The starting design is a 63-residue minibinder against an SMI1-KNR4 cell-wall protein from Actinomycetes.

Target sequence: MISSEVGAVVETIRSSLPLEREWRMMNSMPGPARPPAPPDVPAAYLDFLAVADGFICGPVVLFDSATVPTMQFYADHQEDAPVRLTPETWFCAGTVNDEPWFIDRTDETVWGFPDTGVTWWMSDRFDQLAPSLERFFLGVVCGPAYLTLTAAEEGDQWCELLRRLGRLPGIADL

Starting binder sequence: MDKEEAFQYLMMNAGNYEAVKKFVEEYKDDEELKDLYELIKDIDDDFKVKEKVKEYLRNLAKR

Structure prediction before any mutation:
Amino acid sequence: MISSEVGAVVETIRSSLPLEREWRMMNSMPGPARPPAPPDVPAAYLDFLAVADGFICGPVVLFDSATVPTMQFYADHQEDAPVRLTPETWFCAGTVNDEPWFIDRTDETVWGFPDTGVTWWMSDRFDQLAPSLERFFLGVVCGPAYLTLTAAEEGDQWCELLRRLGRLPGIADL
Amino acid sequence: MDKEEAFQYLMMNAGNYEAVKKFVEEYKDDEELKDLYELIKDIDDDFKVKEKVKEYLRNLAKR
Repeated sequence: MISSEVGAVVETIRSSLPLEREWRMMNSMPGPARPPAPPDVPAAYLDFLAVADGFICGPVVLFDSATVPTMQFYADHQEDAPVRLTPETWFCAGTVNDEPWFIDRTDETVWGFPDTGVTWWMSDRFDQLAPSLERFFLGVVCGPAYLTLTAAEEGDQWCELLRRLGRLPGIADL
Repeated sequence: MDKEEAFQYLMMNAGNYEAVKKFVEEYKDDEELKDLYELIKDIDDDFKVKEKVKEYLRNLAKR
């Protein structure tokens, strides 16, 4: 069940995204998904679709309902990968800089590959990013952990929006 | 589909190389995307296609 806090943040982002082409090309917060629901998805993902059918928040993507069924190949076993993934456990919910992040189907915790210097299928670091999709959205996508997750540099559009909304410290020189 | 929606499609689907190549071919006559088609049409390596698409989109967004 999506909290009113998530719904309010989604609405704020949707109304605050600049209309300029450069923002609309790289950022999207669409309305709720239309029926029918995609099959075989975690309850948390399905609940999020009730407020936004995916999103693009700078480098952070939540797959929309039409796309997500086609993207589960990320959860397939990679023969030589240090981390063994399986689609029975891991639901690929999106990407960060085109590298996947997942929901654990058993407890709905959110996991990904934090090592930005290593291609994800070669990384031996697979870490919990958040205790839930809701906390991932509020604290990571729309909060201070965005800076660490994306290694955002000065001038990052999404970082600028988050500062404008009071969701990051307003320190211009960081 | 307007161009901003087309770019969002490419951003969302960047890791699905078959979908990206098919989509870019469909827009090969578009003034902004035709150069992307020319860049990737002869590339057989899906990783290289992904890299070219991302770089192209980031450069377009800066214009």

Every structure and outcome here is computed, and none comes from a binding measurement.

The binder sits on the target mainly through helices 1 and 4. Along helix 1, its E4 lies against target R21 and R24, F7 against M25, Q8 against I56, and M11 against M26 and I56. Binder M12 rests among target I56, V61, F63, D64 and T67, and N16, in the following loop, meets target M71. From helix 4, binder K54 forms a salt bridge with target D98, while L60 and A61 touch target M25 and M26.

Each step makes one or more replacements in the reference, the best design so far, which at first is this one.

## Step 1: position 7

In the variant with F to W at position 7, the predicted interaction with the target is preserved. Both rings lie against target M25 from helix 1, so the larger indole finds no new partner. The reference keeps F7.

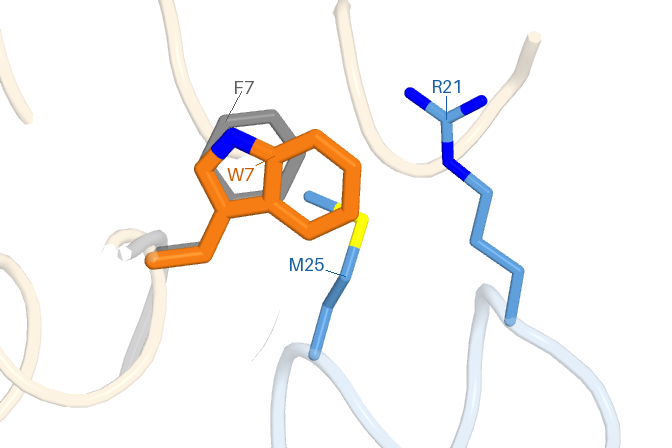
F to W at position 7 beside target R21 and M25, with the old side chain gray, the new one orange and target residues blue, as in all close-ups. These views use one predicted model apiece and draw its polar contacts as dashes; only those that persist from model to model count as bonds in the text.

## Step 2: positions 4, 15 and 32

Together, E to Q at position 4, G to V at position 15 and E to T at position 32 decrease the binder's predicted affinity. Binder V15 gains contact with target Y74 and D98, but Q4 leaves target R21, and T32 loses the salt bridge that E32 made to it. Removing both acids near this arginine may be the cost, though the replacements are not separated. None is kept.

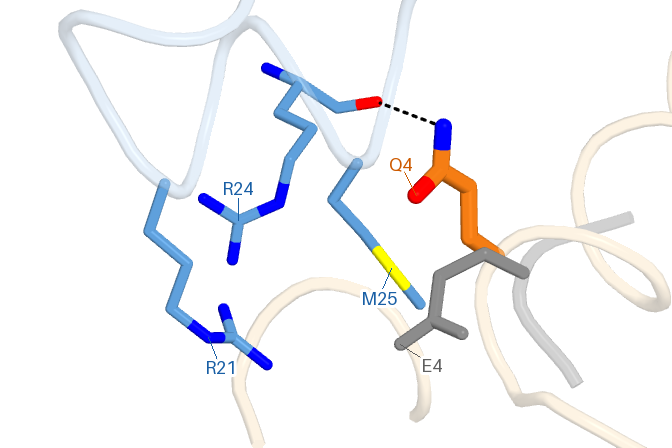
E to Q at position 4, with target R21, R24 and M25.

## Step 3: positions 16 and 32

Changing N to Q at position 16 and E to S at position 32 appears, in the prediction, to compromise binding severely. In the reference, binder N16 touches target M71 and E32 pairs with target R21. The variant cannot be placed reliably, so its contacts offer no explanation, and it is dropped.

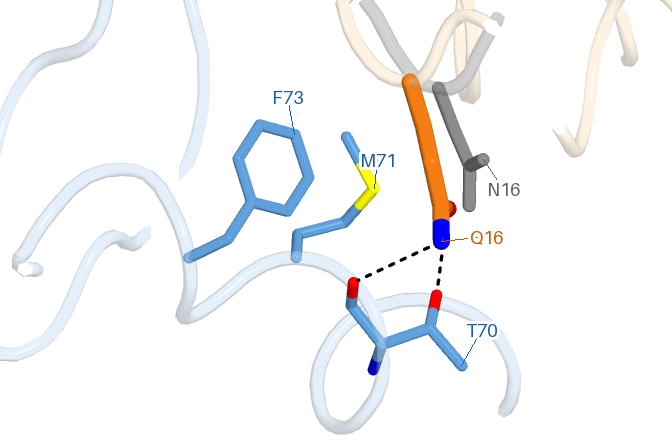
N to Q at position 16, near target T70, M71 and F73.

## Step 4: positions 12 and 54

With M to Q at position 12 and K to R at position 54, the binder is predicted to outperform the reference. Binder Q12 gives up methionine's contacts with target I56 and V61, but its amide hydrogen-bonds to target D64 and T67, suiting the polar rim of this site. Binder R54 retains the salt bridge to target D98 while losing lysine's backbone hydrogen bonds. Either could supply the gain, and both enter the new reference.

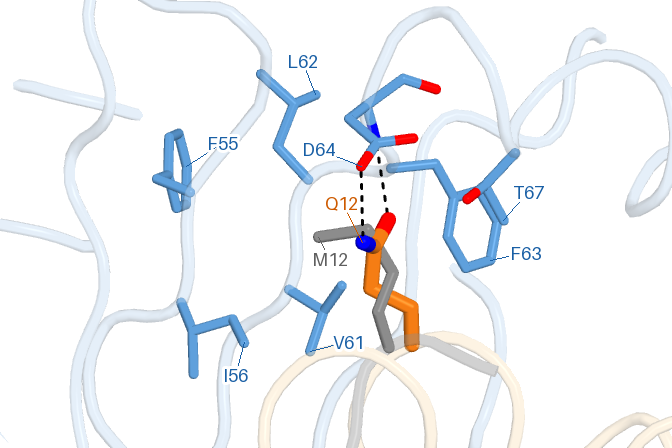
M to Q at position 12, among target I56, V61, F63, D64 and T67.

## Step 5: position 15

In the variant with G to K at position 15, the modelled interaction is greatly weakened, and no dependable binding arrangement emerges. Binder G15 only grazes target F73 and Y74. A long, charged side chain may crowd those rings, or the loop may need glycine's flexibility. G15 stays.

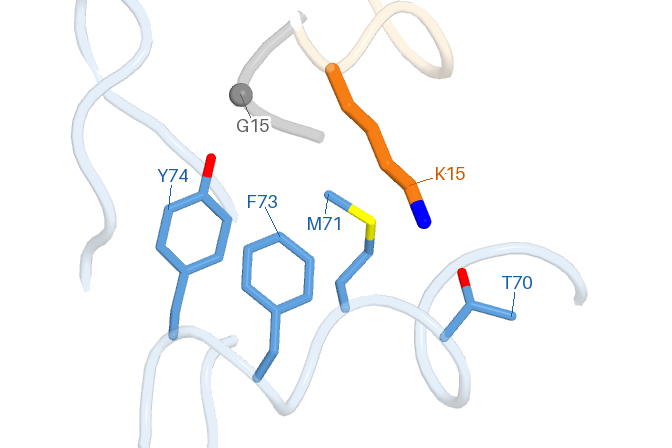
G to K at position 15, facing target T70, M71, F73 and Y74.

## Step 6: positions 12, 13 and 60

Combining Q to E at position 12, N to T at position 13 and L to A at position 60 sharply decreases predicted affinity, leaving the binder's placement uncertain. Binder N13 and L60 have little contact to lose, whereas Q12 donates hydrogen bonds that a charged glutamate cannot. Repulsion from target D64 is a plausible but unisolated cause. The reference stands.

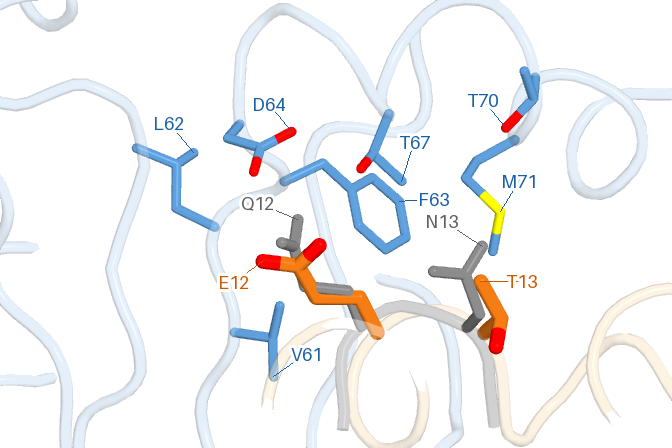
Q to E at position 12 and N to T at position 13, laid onto the earlier design's pose near target F63, D64, T67 and M71.

## Step 7: position 12

On its own, Q to N at position 12 is predicted to compromise binding badly, with no trustworthy pose. Asparagine keeps the amide but is one carbon shorter. This suggests that the side chain needs its length to reach target F63, D64 and T67, so Q12 remains.

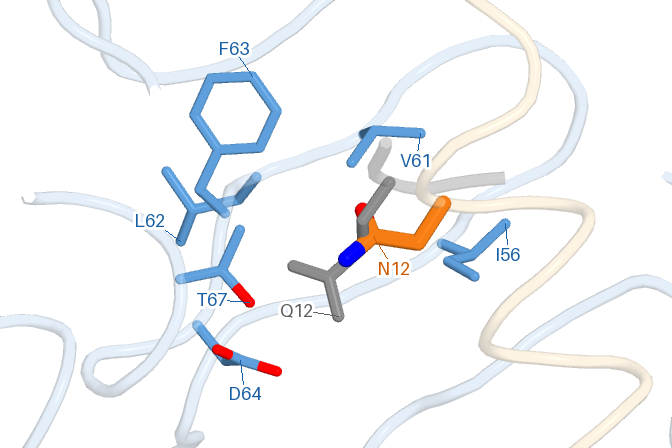
Q to N at position 12, with target F63, D64 and T67.

## Step 8: positions 8, 16 and 60

With Q to M at position 8, N to K at position 16 and L to F at position 60, the binder falls far below the reference in predicted binding. Before the change, its Q8 lies on target S28 and I56, N16 meets target M71 and F73, and L60 has no consistent partner. The variant gives no reliable complex from which to assign a cause, and is set aside.

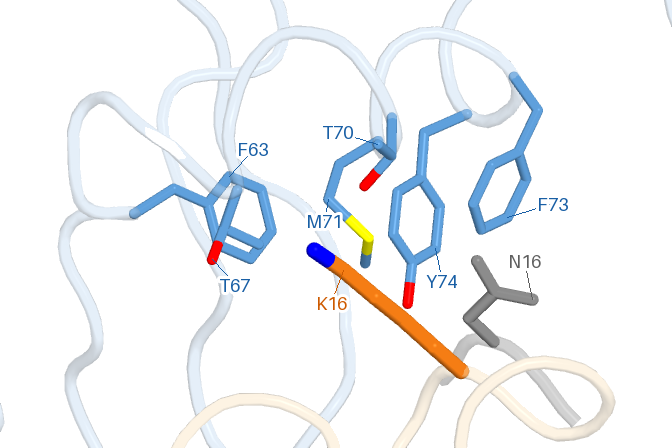
N to K at position 16, laid onto the earlier design's pose near target M71, F73 and Y74.

## Step 9: position 7

In the variant with F to Y at position 7, the computed interaction is strengthened. Binder F7 touches only target M26 in the current reference, while Y7 spans both M25 and M26. Aromatic rings pair well with methionine's polarizable sulfur, and the wider coverage may explain the gain, since the hydroxyl shows no hydrogen bond to the target. Y7 is carried forward.

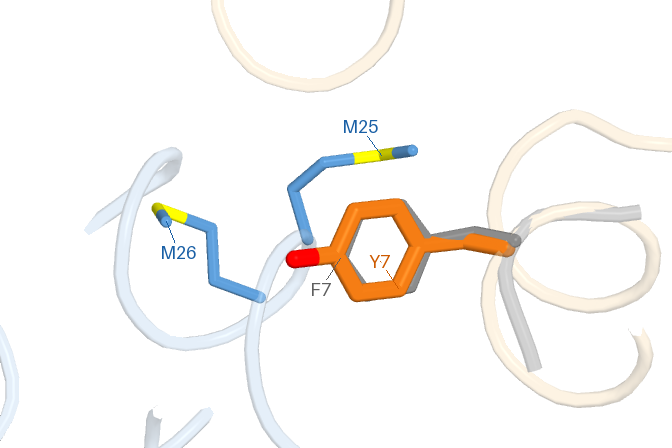
F to Y at position 7, against target M25 and M26.

## Step 10: positions 11, 54 and 61

Making M to F at position 11, R to H at position 54 and A to E at position 61 greatly decreases expected affinity, and the pose becomes unreliable. Short, mostly neutral histidine is a poor substitute in the salt bridge to target D98. Binder F11 also brings bulk toward target I56, and E61 brings charge toward target M26. Any of these could be responsible, and none is retained.

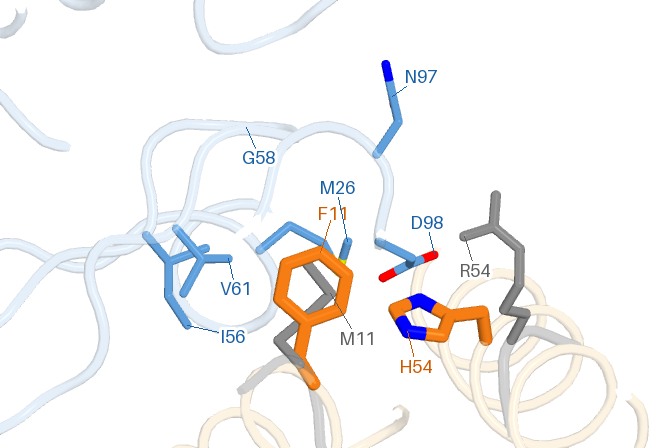
M to F at position 11 and R to H at position 54, with target I56, G58, N97 and D98.

## Step 11: positions 8, 12 and 54

The set of Q to S at position 8, Q to A at position 12 and R to S at position 54 appears to compromise modelled binding heavily, yielding no credible pose. All three shorten side chains that reach the target, probably giving up contacts at its I56, D64 and D98 at once. The reference is unchanged.

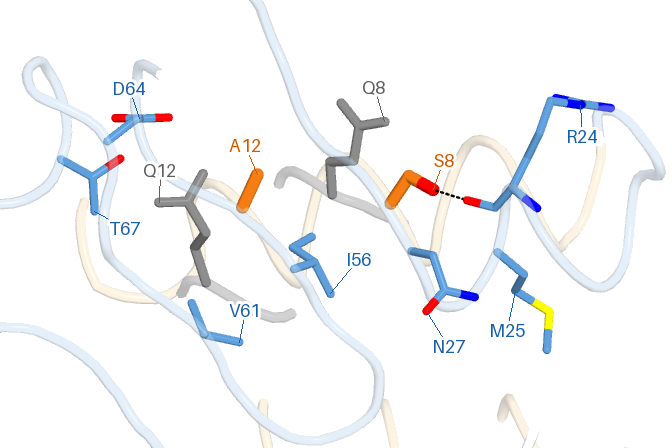
Q to S at position 8 and Q to A at position 12, near target I56, V61, D64 and T67.

## Step 12: position 58

With R to E at position 58, the binder is predicted to underperform the reference by a wide margin. This helix 4 arginine has no lasting target contact, and the glutamate merely brushes target M26. Binder Q12 and A61 each lose a hydrogen bond, though Q12 gains another. The contacts do not explain so large a drop, which may reflect the charge reversal. Binder R58 stays.

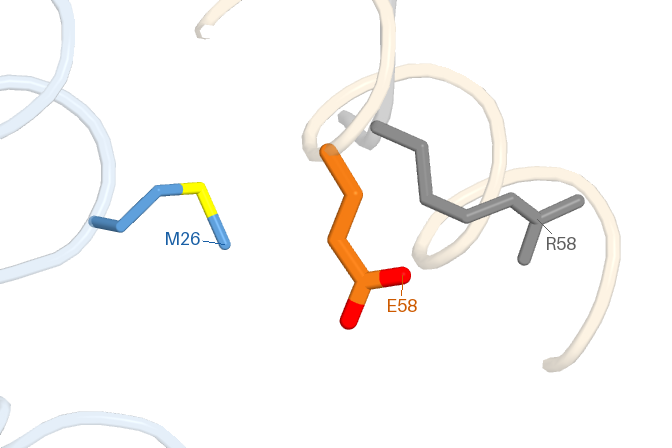
R to E at position 58, near target M26.

## Step 13: positions 8, 11 and 14

In the variant with Q to W at position 8, M to R at position 11 and A to I at position 14, the predicted interaction is strengthened. Where binder Q8 touched only target S28 and I56, W8 also covers target P30, G54, F55 and D64. Its indole offers both a broad nonpolar face and an NH that hydrogen-bonds to D64.

Binder R11 keeps methionine's contact with target I56 and adds a hydrogen bond to the backbone of target G58. Binder I14, like the alanine, hardly reaches target D98, while Q12 trades its bond with the target's D64 side chain for one with the L62 backbone. W8 and R11 seem the likeliest contributors, but neither is tested alone. All three join the reference.

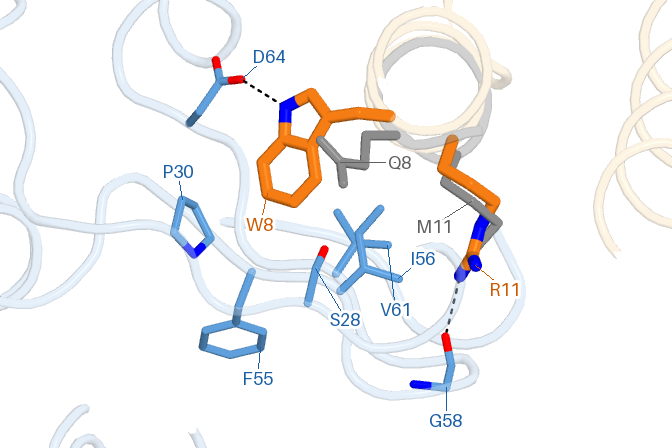
Q to W at position 8 and M to R at position 11, with target S28, P30, F55, I56, G58 and D64.

## Step 14: positions 8, 11 and 54

Introducing W to Y at position 8, R to L at position 11 and R to K at position 54 strongly decreases computed affinity. Binder Y8 still hydrogen-bonds to target D64 and adds a bond to the D53 backbone, but no longer covers target G54 and F55. Binder L11 gains target M26 yet cannot hydrogen-bond to target G58, and K54 keeps the salt bridge to D98. The lost coverage and backbone bond may both matter, so similar-looking contacts need not be equivalent. The variant is discarded.

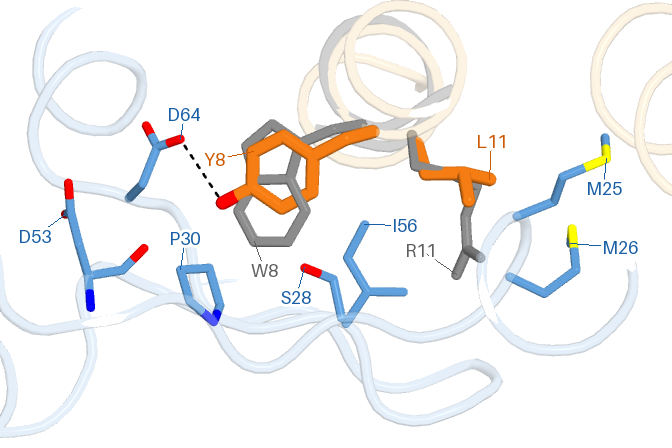
W to Y at position 8 and R to L at position 11, with target M26, P30, D53, I56 and D64.

## Step 15: positions 12, 13 and 14

Changing Q to L at position 12, N to K at position 13 and I to K at position 14 is predicted to compromise binding severely, with no convincing placement. Leucine is shorter than glutamine and branched, and may fit poorly against target F63. The two lysines add charge to helix 1 where contact was slight. The cause is unresolved, and the reference holds.

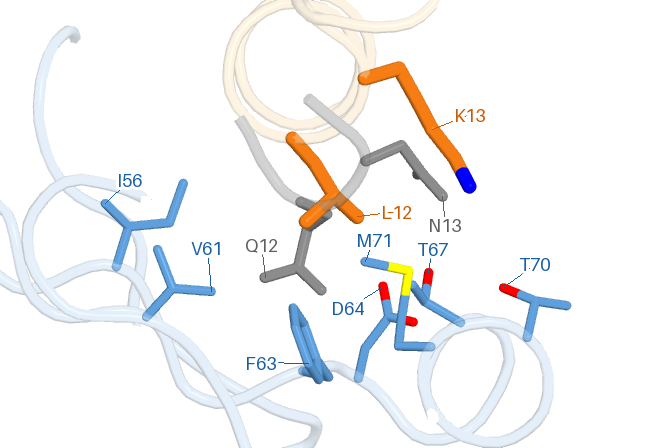
Q to L at position 12 and N to K at position 13, near target F63, D64, T67 and M71.

## Step 16: positions 16 and 63

With N to W at position 16 and R to Y at position 63, the binder underperforms the reference in the prediction. Binder W16 adds target T70 to the contacts with M71 and F73, while the terminal Y63 only skims target R21. Binder E4 loses its salt bridge to R21, which may offset the added contact, although the explanation is incomplete. Neither replacement is kept.

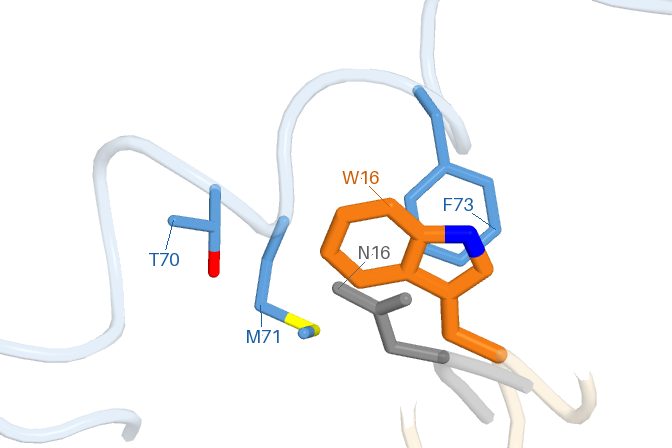
N to W at position 16, against target T70, M71 and F73.

## Step 17: position 12

In the variant with Q to M at position 12, the predicted interaction is preserved. Binder Q12 hydrogen-bonds to the target backbone at L62 and D64, whereas M12 nestles against target I56, V61, L62, F63 and T67. Nonpolar contact can evidently stand in for those bonds here, which also cautions against crediting Q12 alone for step 4. The reference retains Q12.

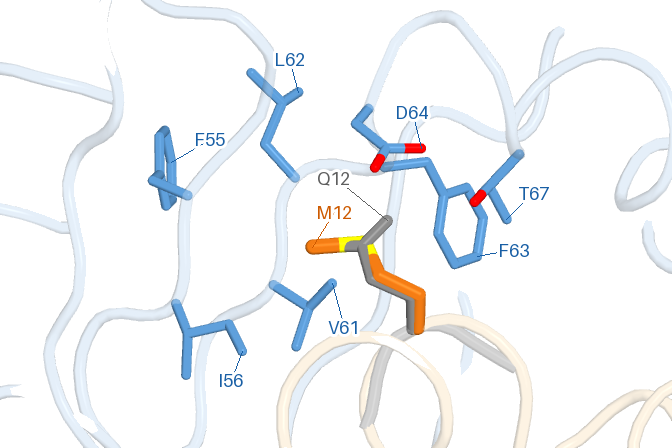
Q to M at position 12, among target I56, V61, L62, F63 and T67.

## What this target wants

The best design comes from step 13 and is predicted to bind far better than the start, with a confidently modelled interface. It carries Y7, W8, R11, Q12, I14 and R54.

Final binder sequence: MDKEEAYWYLRQNIGNYEAVKKFVEEYKDDEELKDLYELIKDIDDDFKVKEKVREYLRNLAKR

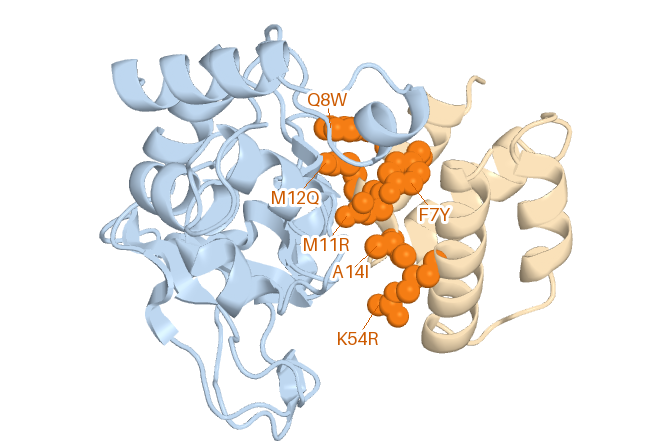
The final complex, with the target pale blue, the binder pale orange and side chains that differ from the start as orange spheres.

The predictions favor an interface carried by helix 1. Position 7 suits an aromatic ring, preferably tyrosine, across target M25 and M26. Tryptophan at position 8 covers the target patch around P30, F55 and I56, and arginine at position 11 reaches the target's G58 backbone, although these two are supported only jointly. Position 12 favors a long, uncharged side chain, glutamine or methionine, against target F63.

At the edges, the favored design keeps E4 paired with target R21, small residues G15 and N16 near target F73, a basic side chain at position 54 for target D98, and A61 against target M26.

The clearest things to avoid, each predicted to be very costly alone, are asparagine at position 12, lysine at position 15 and glutamate at position 58. Evidence from combined replacements also argues, less firmly, against removing the acids near target R21 or shortening the side chains at positions 8, 12 and 54.